Antibody variants against a DUF302 protein

The antibody Fv described here covers a mostly helical surface of a DUF302 domain-containing protein from Exiguobacterium. The patch mixes charged and nonpolar side chains and takes in short stretches of strand and loop. All structures and outcomes below are computed rather than measured, so every effect on binding is a prediction.

Target sequence: MFDYTVTSHHDLDRVMTQLKQALSEASFGVLWEFDLAKKFEEKELSFAENYHILEVCQPKEAHRVVSHDLRAGYFLPCKIVVYTEDGQTKIGMPKPTALMDLADEAALQTVAEEVEHTLRHVIDQSAQ

Starting design: VH: EVQLVQSGAEVKKPGASVKVSCKASGYTFTDIEMHWVRQAPGQGLEWIGGIMLFFDATFYRRKFQGRVTMTADTSTSTVYMELSSLRSEDTAVYYCARDLDLSSYAFYWGQGTLVTVSS VL: DVQVTQSPSSLSASVGDRVTITCRSSESLSRYLGIQHLSWYLHKPGKAPQLLIYEADNLESGVPDRFSGSGSGTDFTLTISSLQPEDFATYYCQQELSKPYTFGQGTKVEIK

Backbone model:
Amino acid sequence: MFDYTVTSHHDLDRVMTQLKQALSEASFGVLWEFDLAKKFEEKELSFAENYHILEVCQPKEAHRVVSHDLRAGYFLPCKIVVYTEDGQTKIGMPKPTALMDLADEAALQTVAEEVEHTLRHVIDQSAQ
Amino acid sequence: EVQLVQSGAEVKKPGASVKVSCKASGYTFTDIEMHWVRQAPGQGLEWIGGIMLFFDATFYRRKFQGRVTMTADTSTSTVYMELSSLRSEDTAVYYCARDLDLSSYAFYWGQGTLVTVSS
Amino acid sequence: DVQVTQSPSSLSASVGDRVTITCRSSESLSRYLGIQHLSWYLHKPGKAPQLLIYEADNLESGVPDRFSGSGSGTDFTLTISSLQPEDFATYYCQQELSKPYTFGQGTKVEIK
Repeated sequence: MFDYTVTSHHDLDRVMTQLKQALSEASFGVLWEFDLAKKFEEKELSFAENYHILEVCQPKEAHRVVSHDLRAGYFLPCKIVVYTEDGQTKIGMPKPTALMDLADEAALQTVAEEVEHTLRHVIDQSAQ
Repeated sequence: EVQLVQSGAEVKKPGASVKVSCKASGYTFTDIEMHWVRQAPGQGLEWIGGIMLFFDATFYRRKFQGRVTMTADTSTSTVYMELSSLRSEDTAVYYCARDLDLSSYAFYWGQGTLVTVSS
Repeated sequence: DVQVTQSPSSLSASVGDRVTITCRSSESLSRYLGIQHLSWYLHKPGKAPQLLIYEADNLESGVPDRFSGSGSGTDFTLTISSLQPEDFATYYCQQELSKPYTFGQGTKVEIK
């Protein structure tokens, strides 16, 4: 499967707060946050769920990886999505290892494994 | 020239709060992560926490969670650490530090601020 | 949390001696590209800690070349090839792989 997705017992706002704290503890910052459901509402498109897209970055690691291979930026920054489905909050991401498989580059796979390990932990913490 | 200049020594009573400042110069203030470390008399170095200025995000060691607040004022290039509910064991020299650069893991340190907590 | 442990806790040496201090981590400090998240500091009473070595083996600008660092993974070494009078101090290793960042307990180098 391309994704890592977990379900939380907490509402979306609490999960979002926990996610931002867990990211900070892992030295990741939020570069961009987009409330997709709000954008749909502004465009008068019906949509029943809450849906937040975050782009997150560990600046030192991003600098190292892009300095090593400029094409690494095609897969950056990392994306995390928090949304509601059937009354539950879900947090997920595309697996960095699944994305880097497309590049077929061994150095990028090592980075992807390390980032994925860290972000799985972040996602697990945000769900508790 | 990079410089981190800290505020002067403080004497406090148990239960009070202290706010230590660290003024940075010689680099783009918001680019570099800032940290606080302390050393109690006869003890080793203890990392307290830090702030990622670009993201306006803080991170604290669990031991200090709830007692420490780190803030920054970008107009004066100054980082602050406030420690509340002081105890005698909080007597220490408090250092601010910055990351060495954007891609390296190491610290450049300020001169230190002695905080003494006594009755 | 990642713990780092130094050995020895203290040592006595004379000017001109070769000094070796070790640092062992509870987890590997190695990241991709072979980068080791371990630094070494010199600390004297009343002074700010001074960076000697970063990323295990890189000598900081302005630090004498009698200082060197080595190691990878979980085992690291700081070496002073010929001890000078200004080198009597306490030395710390620090891991910066994951928060909370942690320091070794210190190694006090004393005059014999």

Binder residues carry the prefix H: (heavy chain) or L: (light chain), and target residues have none. Numbering is sequential along each chain. At the start, CDR-H2 lies against Ser24, Ser27 and the Gly29 to Leu31 strand, CDR-H3 meets the helix bearing Lys60 and Arg64, and CDR-L1 reaches from that helix to Val111 and Glu114. Each trial is made from, and compared with, the best design so far.

Trial 1. What do H:p.Ala57Thr and L:p.Tyr32Ile do together?

Result: The variant ranks worse. H:Ala57 only grazes Ser24, whereas L:Tyr32 hydrogen-bonds to Glu61 and rests against Arg64, Val65, Val111 and Glu114. Isoleucine lacks the hydroxyl, but without a reliable model of the new complex, the contacts do not explain the drop.

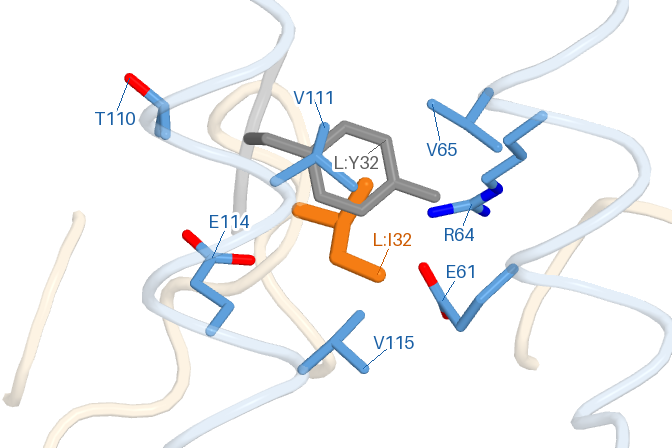
L:p.Tyr32Ile near Glu61, Arg64, Val111 and Glu114, with the old side chain gray, the new one orange and target residues blue. These views use one predicted model apiece and draw its polar contacts as dashes; the description keeps to bonds found in a majority of the models.

Trial 2. How does the design respond to H:p.Asp99Tyr with L:p.Leu33Thr?

Result: The predicted effect is strongly negative. H:Asp99 forms a salt bridge with Lys60, and L:Leu33 leans on His68. The new contacts are uncertain, but a bulky neutral ring cannot replace the charge pair, and threonine offers less nonpolar surface. Either change could be responsible.

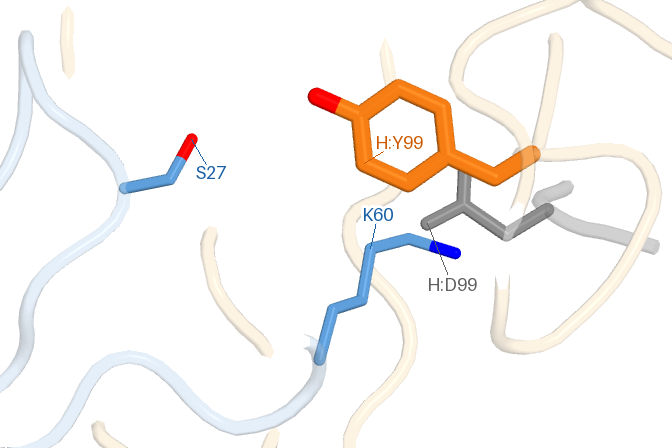
H:p.Asp99Tyr beside Ser27 and Lys60.

Trial 3. What if L:p.Tyr32Ile is paired with L:p.Ser98Leu?

Result: The pair is predicted to be harmless, ranking about the same, and is not kept. L:Ile32 gives up the hydrogen bonds to Glu61 but packs against it, Val65 and Val111. In CDR-L3, L:Leu98 reaches Ala26, where serine has no lasting contact. Elsewhere, H:Phe59 gains packing against Glu25 and H:Tyr105 loses its bond to Glu61, among other shifts that may cancel out.

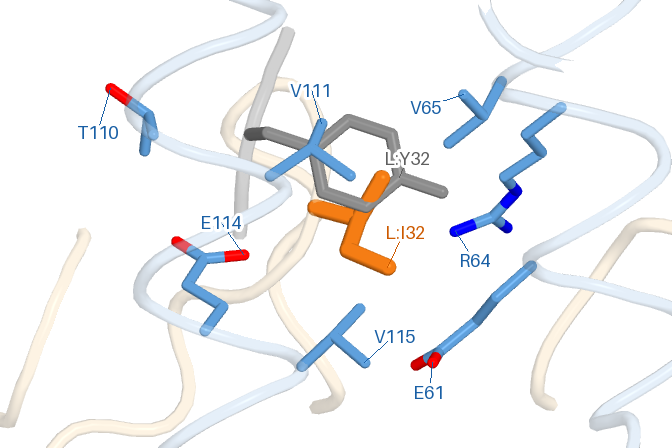
L:p.Tyr32Ile among Glu61, Val65, Val111 and Glu114.

Trial 4. What follows from H:p.Phe55Tyr and L:p.Tyr32Arg?

Result: The modelled interaction gets much weaker, with no dependable placement of the binder. H:Phe55 sits on Gly29, Val30, Leu31 and Pro59, a nonpolar patch where an added hydroxyl may be costly to bury. L:Arg32 also puts a positive charge where tyrosine touches Arg64. The two effects cannot be separated.

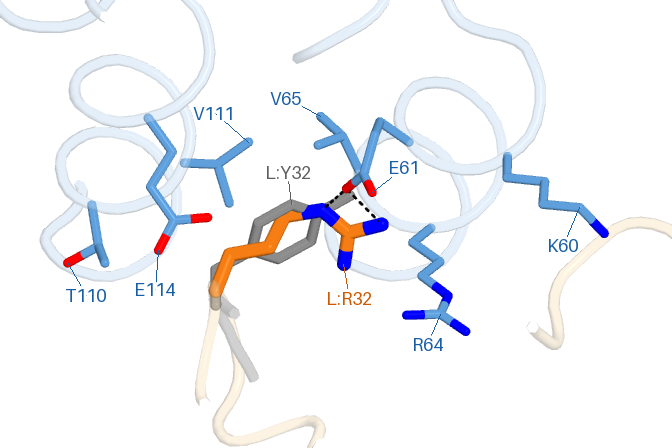
L:p.Tyr32Arg near Glu61, Arg64 and Glu114.

Trial 5. How do H:p.Phe55Ser and H:p.Tyr105Thr fare?

Result: This design ranks far worse. It removes one ring from the patch around Leu31 and another that lies along Lys60 and Arg64 while bonding to Glu61. The new arrangement is unclear, but small polar side chains probably leave both surfaces poorly covered.

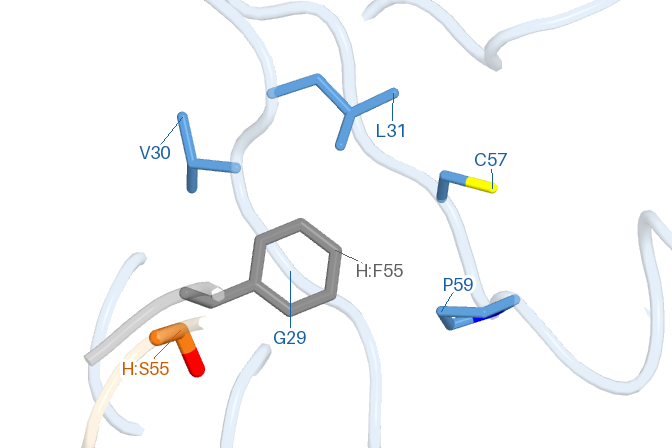
H:p.Phe55Ser beside Gly29, Val30, Leu31 and Pro59.

Trial 6. What is the effect of H:p.Ala57Thr with L:p.Ser98Leu?

Result: The ranking is essentially unchanged, so the starting design stays. H:Thr57 loses alanine's faint touch on Ser24, while L:Leu98 adds contact with Ala26. Neighbors gain contacts with Leu31 and Glu25, but the backbone bond from H:Thr58 to Ser24 disappears, suggesting an even trade.

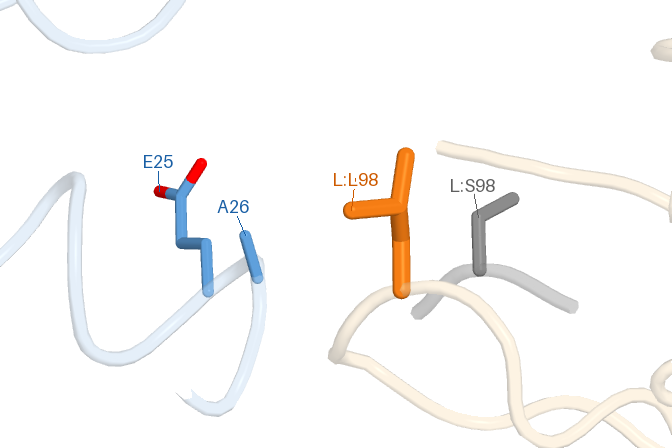
L:p.Ser98Leu next to Glu25 and Ala26.

Trial 7. What does H:p.Tyr105Ser do alone?

Result: The substitution is predicted to be harmful. The variant has no trustworthy pose, but serine is probably too short to reproduce tyrosine's packing along Lys60 and Arg64 or its bond to Glu61. The long carbon stems of lysine and arginine make good partners for an aromatic ring.

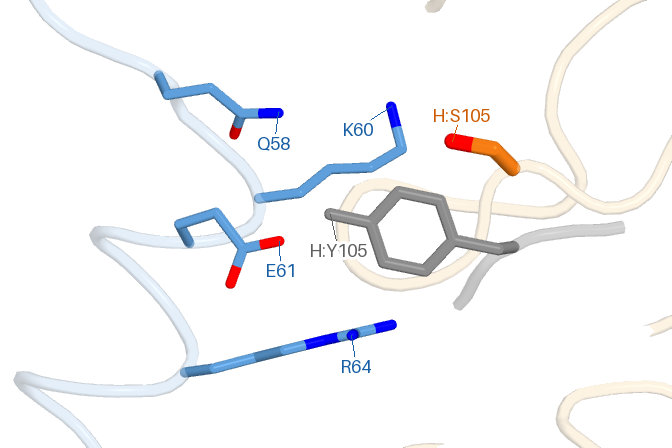
H:p.Tyr105Ser near Gln58, Lys60, Glu61 and Arg64.

Trial 8. What happens with the neighboring L:p.Tyr32Glu and L:p.Leu33Tyr?

Result: The predicted effect is neutral, and neither is carried forward. L:Glu32 trades the hydrogen bonds to Glu61 for a salt bridge with Arg64, but sits close to the like charges of Glu61 and Glu114. L:Tyr33 keeps leucine's contact with His68 and adds Arg64 and Val111. Attraction and repulsion may balance.

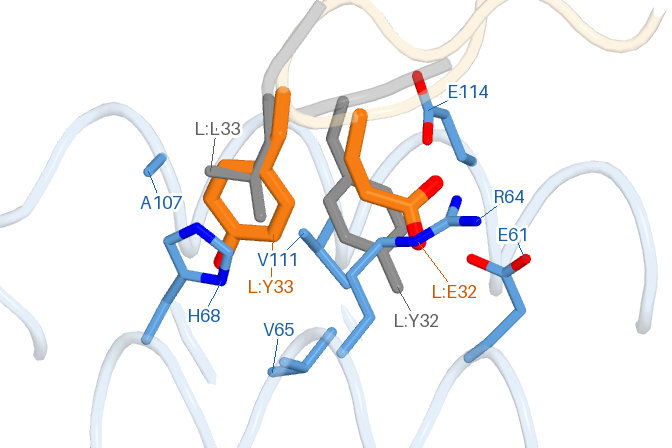
L:p.Tyr32Glu and L:p.Leu33Tyr among Glu61, Arg64, His68, Val111 and Glu114.

Trial 9. Where do H:p.Met52Arg and H:p.Ser103Glu leave the design?

Result: It ranks far worse, and its contacts cannot be assigned with confidence. H:Met52 fits against Ser24 and Ser27, and H:Ser103 has a backbone hydrogen bond to Arg64. Both replacements are longer and charged, so crowding or the burial of a charge is a plausible cause.

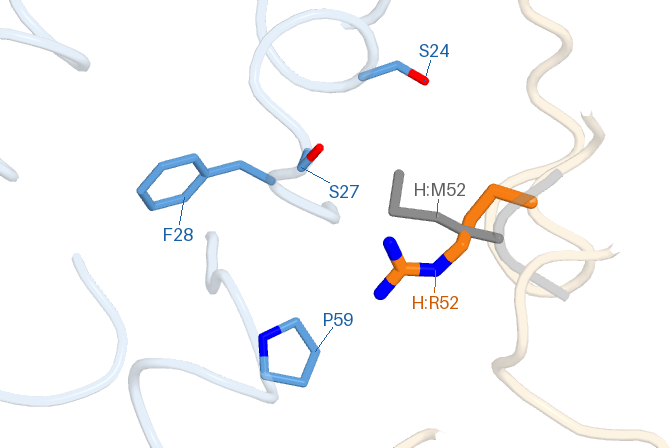
H:p.Met52Arg beside Ser24, Ser27, Phe28 and Pro59.

Trial 10. What about H:p.Tyr105Ser together with L:p.Tyr32Val?

Result: The modelled interaction gets weaker. Both tyrosines bond to Glu61 and touch Arg64, and where their smaller replacements sit is uncertain. Since H:p.Tyr105Ser ranks worse alone, the drop need not involve the valine.

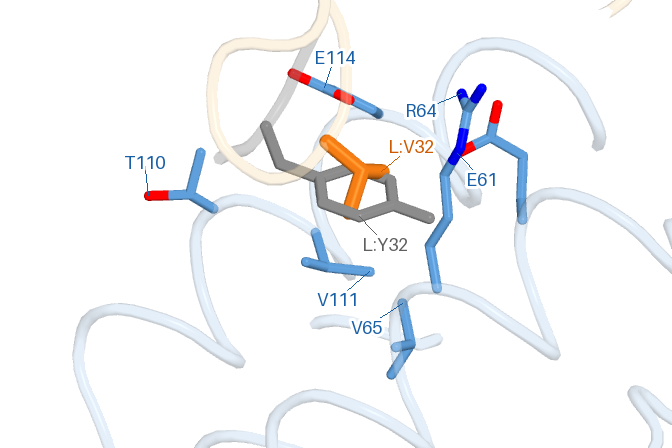
L:p.Tyr32Val near Glu61, Arg64, Val65 and Val111.

Trial 11. How does H:p.Phe55Met combine with H:p.Phe59Arg?

Result: The combination is predicted to be very harmful and yields no reliable pose. Methionine is nonpolar but may not match the flat ring's fit against Gly29 to Leu31 and Pro59. Arginine, meanwhile, adds charge where H:Phe59 just brushes Ser24, and could also contribute.

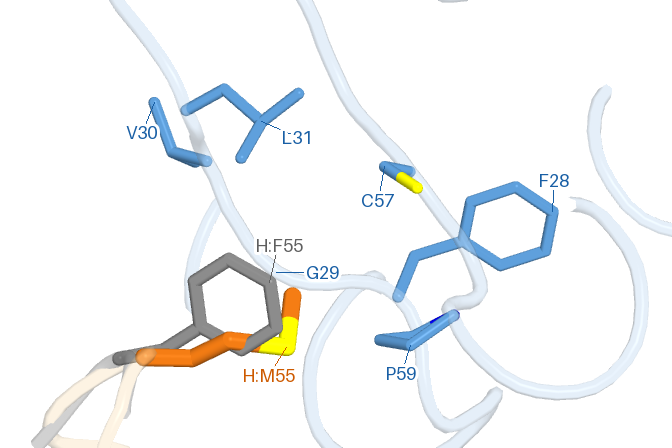
H:p.Phe55Met, laid onto the earlier design's pose, near Gly29, Val30, Leu31 and Pro59.

Trial 12. What comes of H:p.Ser103Thr and L:p.Leu33Asp?

Result: The predicted effect is negative, and the new geometry is unresolved. A branched threonine might disturb the backbone bond to Arg64, while aspartate takes away the nonpolar surface that leucine presents to His68.

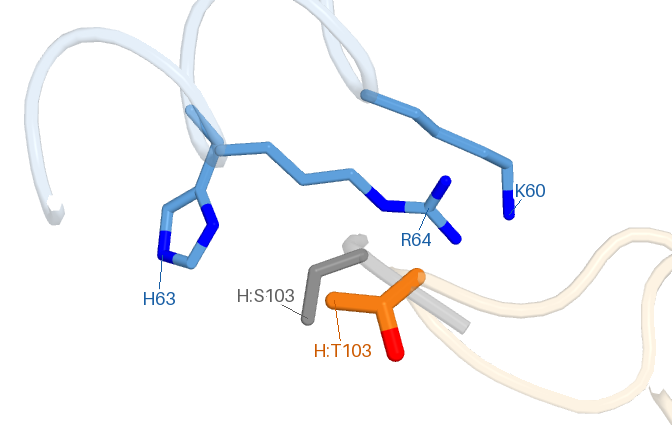
H:p.Ser103Thr beside Lys60, His63 and Arg64.

Trial 13. How does H:p.Asp99Tyr perform with L:p.Tyr32Thr?

Result: The variant ranks far worse. It cannot be placed reliably, but it lacks both the acid that pairs with Lys60 and the ring between Glu61 and Val111. This second large drop with H:p.Asp99Tyr points toward that position, although neither trial isolates it.

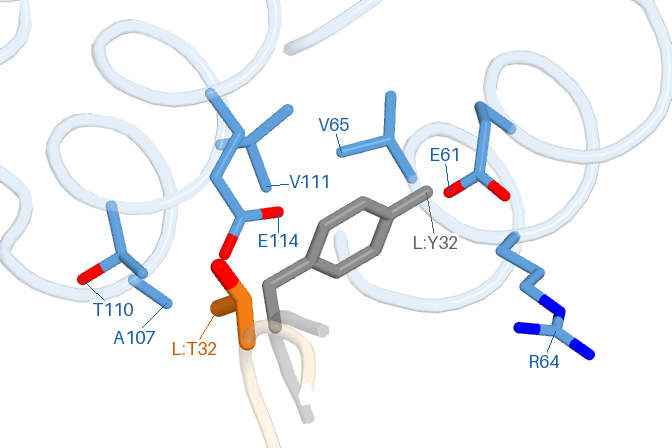
L:p.Tyr32Thr, laid onto the earlier design's pose, near Glu61, Arg64, Val111 and Glu114.

Trial 14. What do H:p.Glu33Asp and H:p.Ser103Asp change?

Result: The modelled interaction gets stronger, and this becomes the best design so far. H:Asp103 keeps the backbone bond to Arg64 and adds packing and a hydrogen bond with His63, whose ring can donate to a carboxylate. Neither H:Glu33 nor H:Asp33 touches the target steadily here. The His63 contact is the visible explanation, but an indirect contribution from H:Asp33 remains possible.

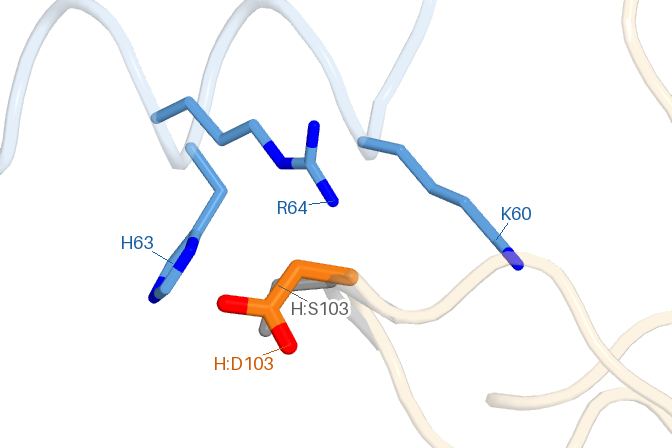
H:p.Ser103Asp beside Lys60, His63 and Arg64.

Trial 15. With both aspartates in place, what do H:p.Ala57Thr and L:p.Ser98Leu do?

Result: The pair is now predicted to be helpful and is carried forward. H:Thr57, like alanine, only skims Ser24, and L:Leu98 again adds contact with Ala26. Elsewhere, L:Leu33 reaches Val111, L:Lys99 bonds to the Ser24 backbone, and H:Asp101 gains a backbone bond to Lys60. H:Thr58 loses its bond to Ser24, and CDR-H3 loses some packing against Lys60 and Arg64. The same pair is neutral in trial 6, so its value appears to depend on the surrounding sequence.

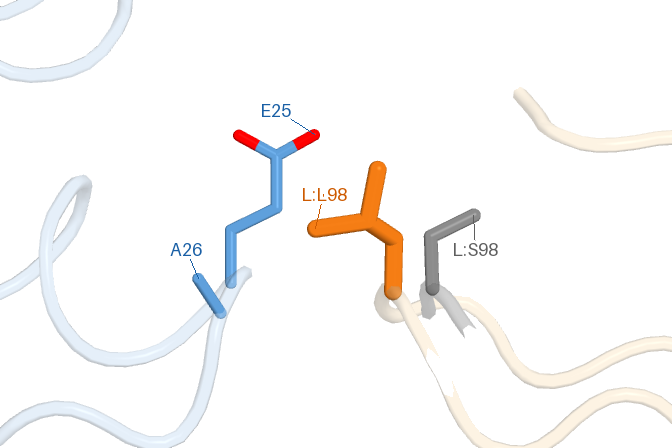
L:p.Ser98Leu alongside Glu25 and Ala26.

Trial 16. What is the outcome of H:p.Phe59Leu with H:p.Ser104Glu?

Result: The design ranks worse, and both are set aside. H:Leu59 still touches Glu25, and H:Glu104 retains the backbone bond to Lys60, so the local contacts do not explain it. CDR-H3 gains contacts with Lys60, but the light chain loses some with Glu114, His68 and Ser24, which may reflect a less favorable seating.

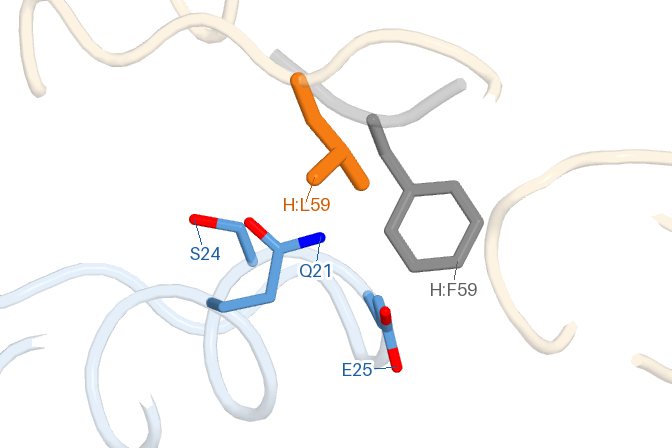
H:p.Phe59Leu near Gln21, Ser24 and Glu25.

Trial 17. How does L:p.Tyr32Ile fare by itself?

Result: The predicted effect is positive, and the substitution is kept. In this background, tyrosine already lacks its hydrogen bonds to Glu61, so its hydroxyl may have little to offer. Isoleucine preserves packing against Glu61 and Val111 and the backbone bond to Glu114. Contact with Val115 goes, as does the packing of L:Arg31 against Glu114, so the contacts alone do not account for the gain.

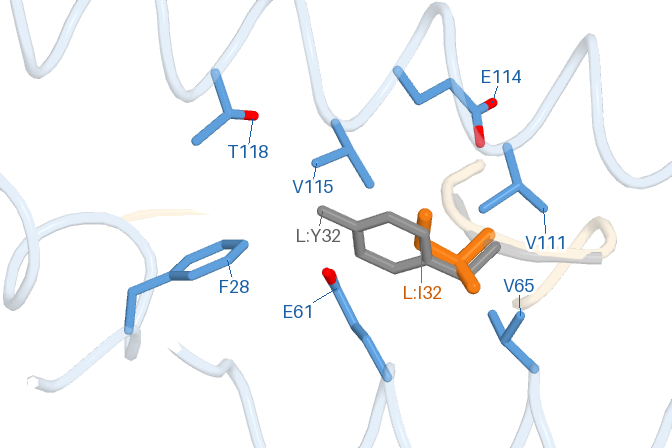
L:p.Tyr32Ile among Glu61, Val111, Glu114 and Val115.

Which design is best overall? The variant from trial 17 ranks far better than the start, and its interface is predicted with confidence. It carries H:p.Glu33Asp, H:p.Ala57Thr, H:p.Ser103Asp, L:p.Tyr32Ile and L:p.Ser98Leu.

Final design: VH: EVQLVQSGAEVKKPGASVKVSCKASGYTFTDIDMHWVRQAPGQGLEWIGGIMLFFDTTFYRRKFQGRVTMTADTSTSTVYMELSSLRSEDTAVYYCARDLDLDSYAFYWGQGTLVTVSS VL: DVQVTQSPSSLSASVGDRVTITCRSSESLSRILGIQHLSWYLHKPGKAPQLLIYEADNLESGVPDRFSGSGSGTDFTLTISSLQPEDFATYYCQQELLKPYTFGQGTKVEIK

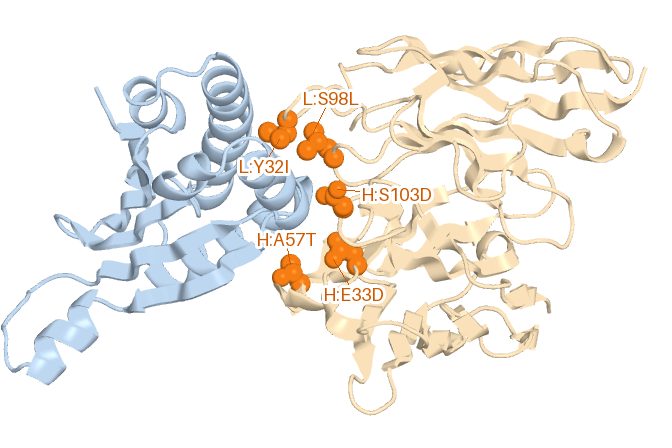
The whole final complex, with the target pale blue, the binder pale orange and the side chains that differ from the start as orange spheres.

What does this target want from a binder? The predictions favor acids facing the helix from Lys60 to Arg64: H:Asp99 for Lys60, H:Asp103 for His63 and L:Glu55 for Arg64. They also favor aromatic cover, with H:Phe55 on the nonpolar strand and Pro59, and H:Tyr105 along Lys60. Nonpolar side chains complete the modelled interface: H:Met52 at Ser24 and Ser27, L:Ile32 and L:Leu33 around Val111 and His68, and L:Leu98 at Ala26. The benefit of the changes at L:32 and L:98 appears to depend on the rest of the design.

The predictions argue against shrinking H:Tyr105 to a small polar residue. On the less direct evidence of paired substitutions, they also disfavor replacing H:Phe55, removing the charge of H:Asp99, putting arginine at H:52, and making L:33 small and polar.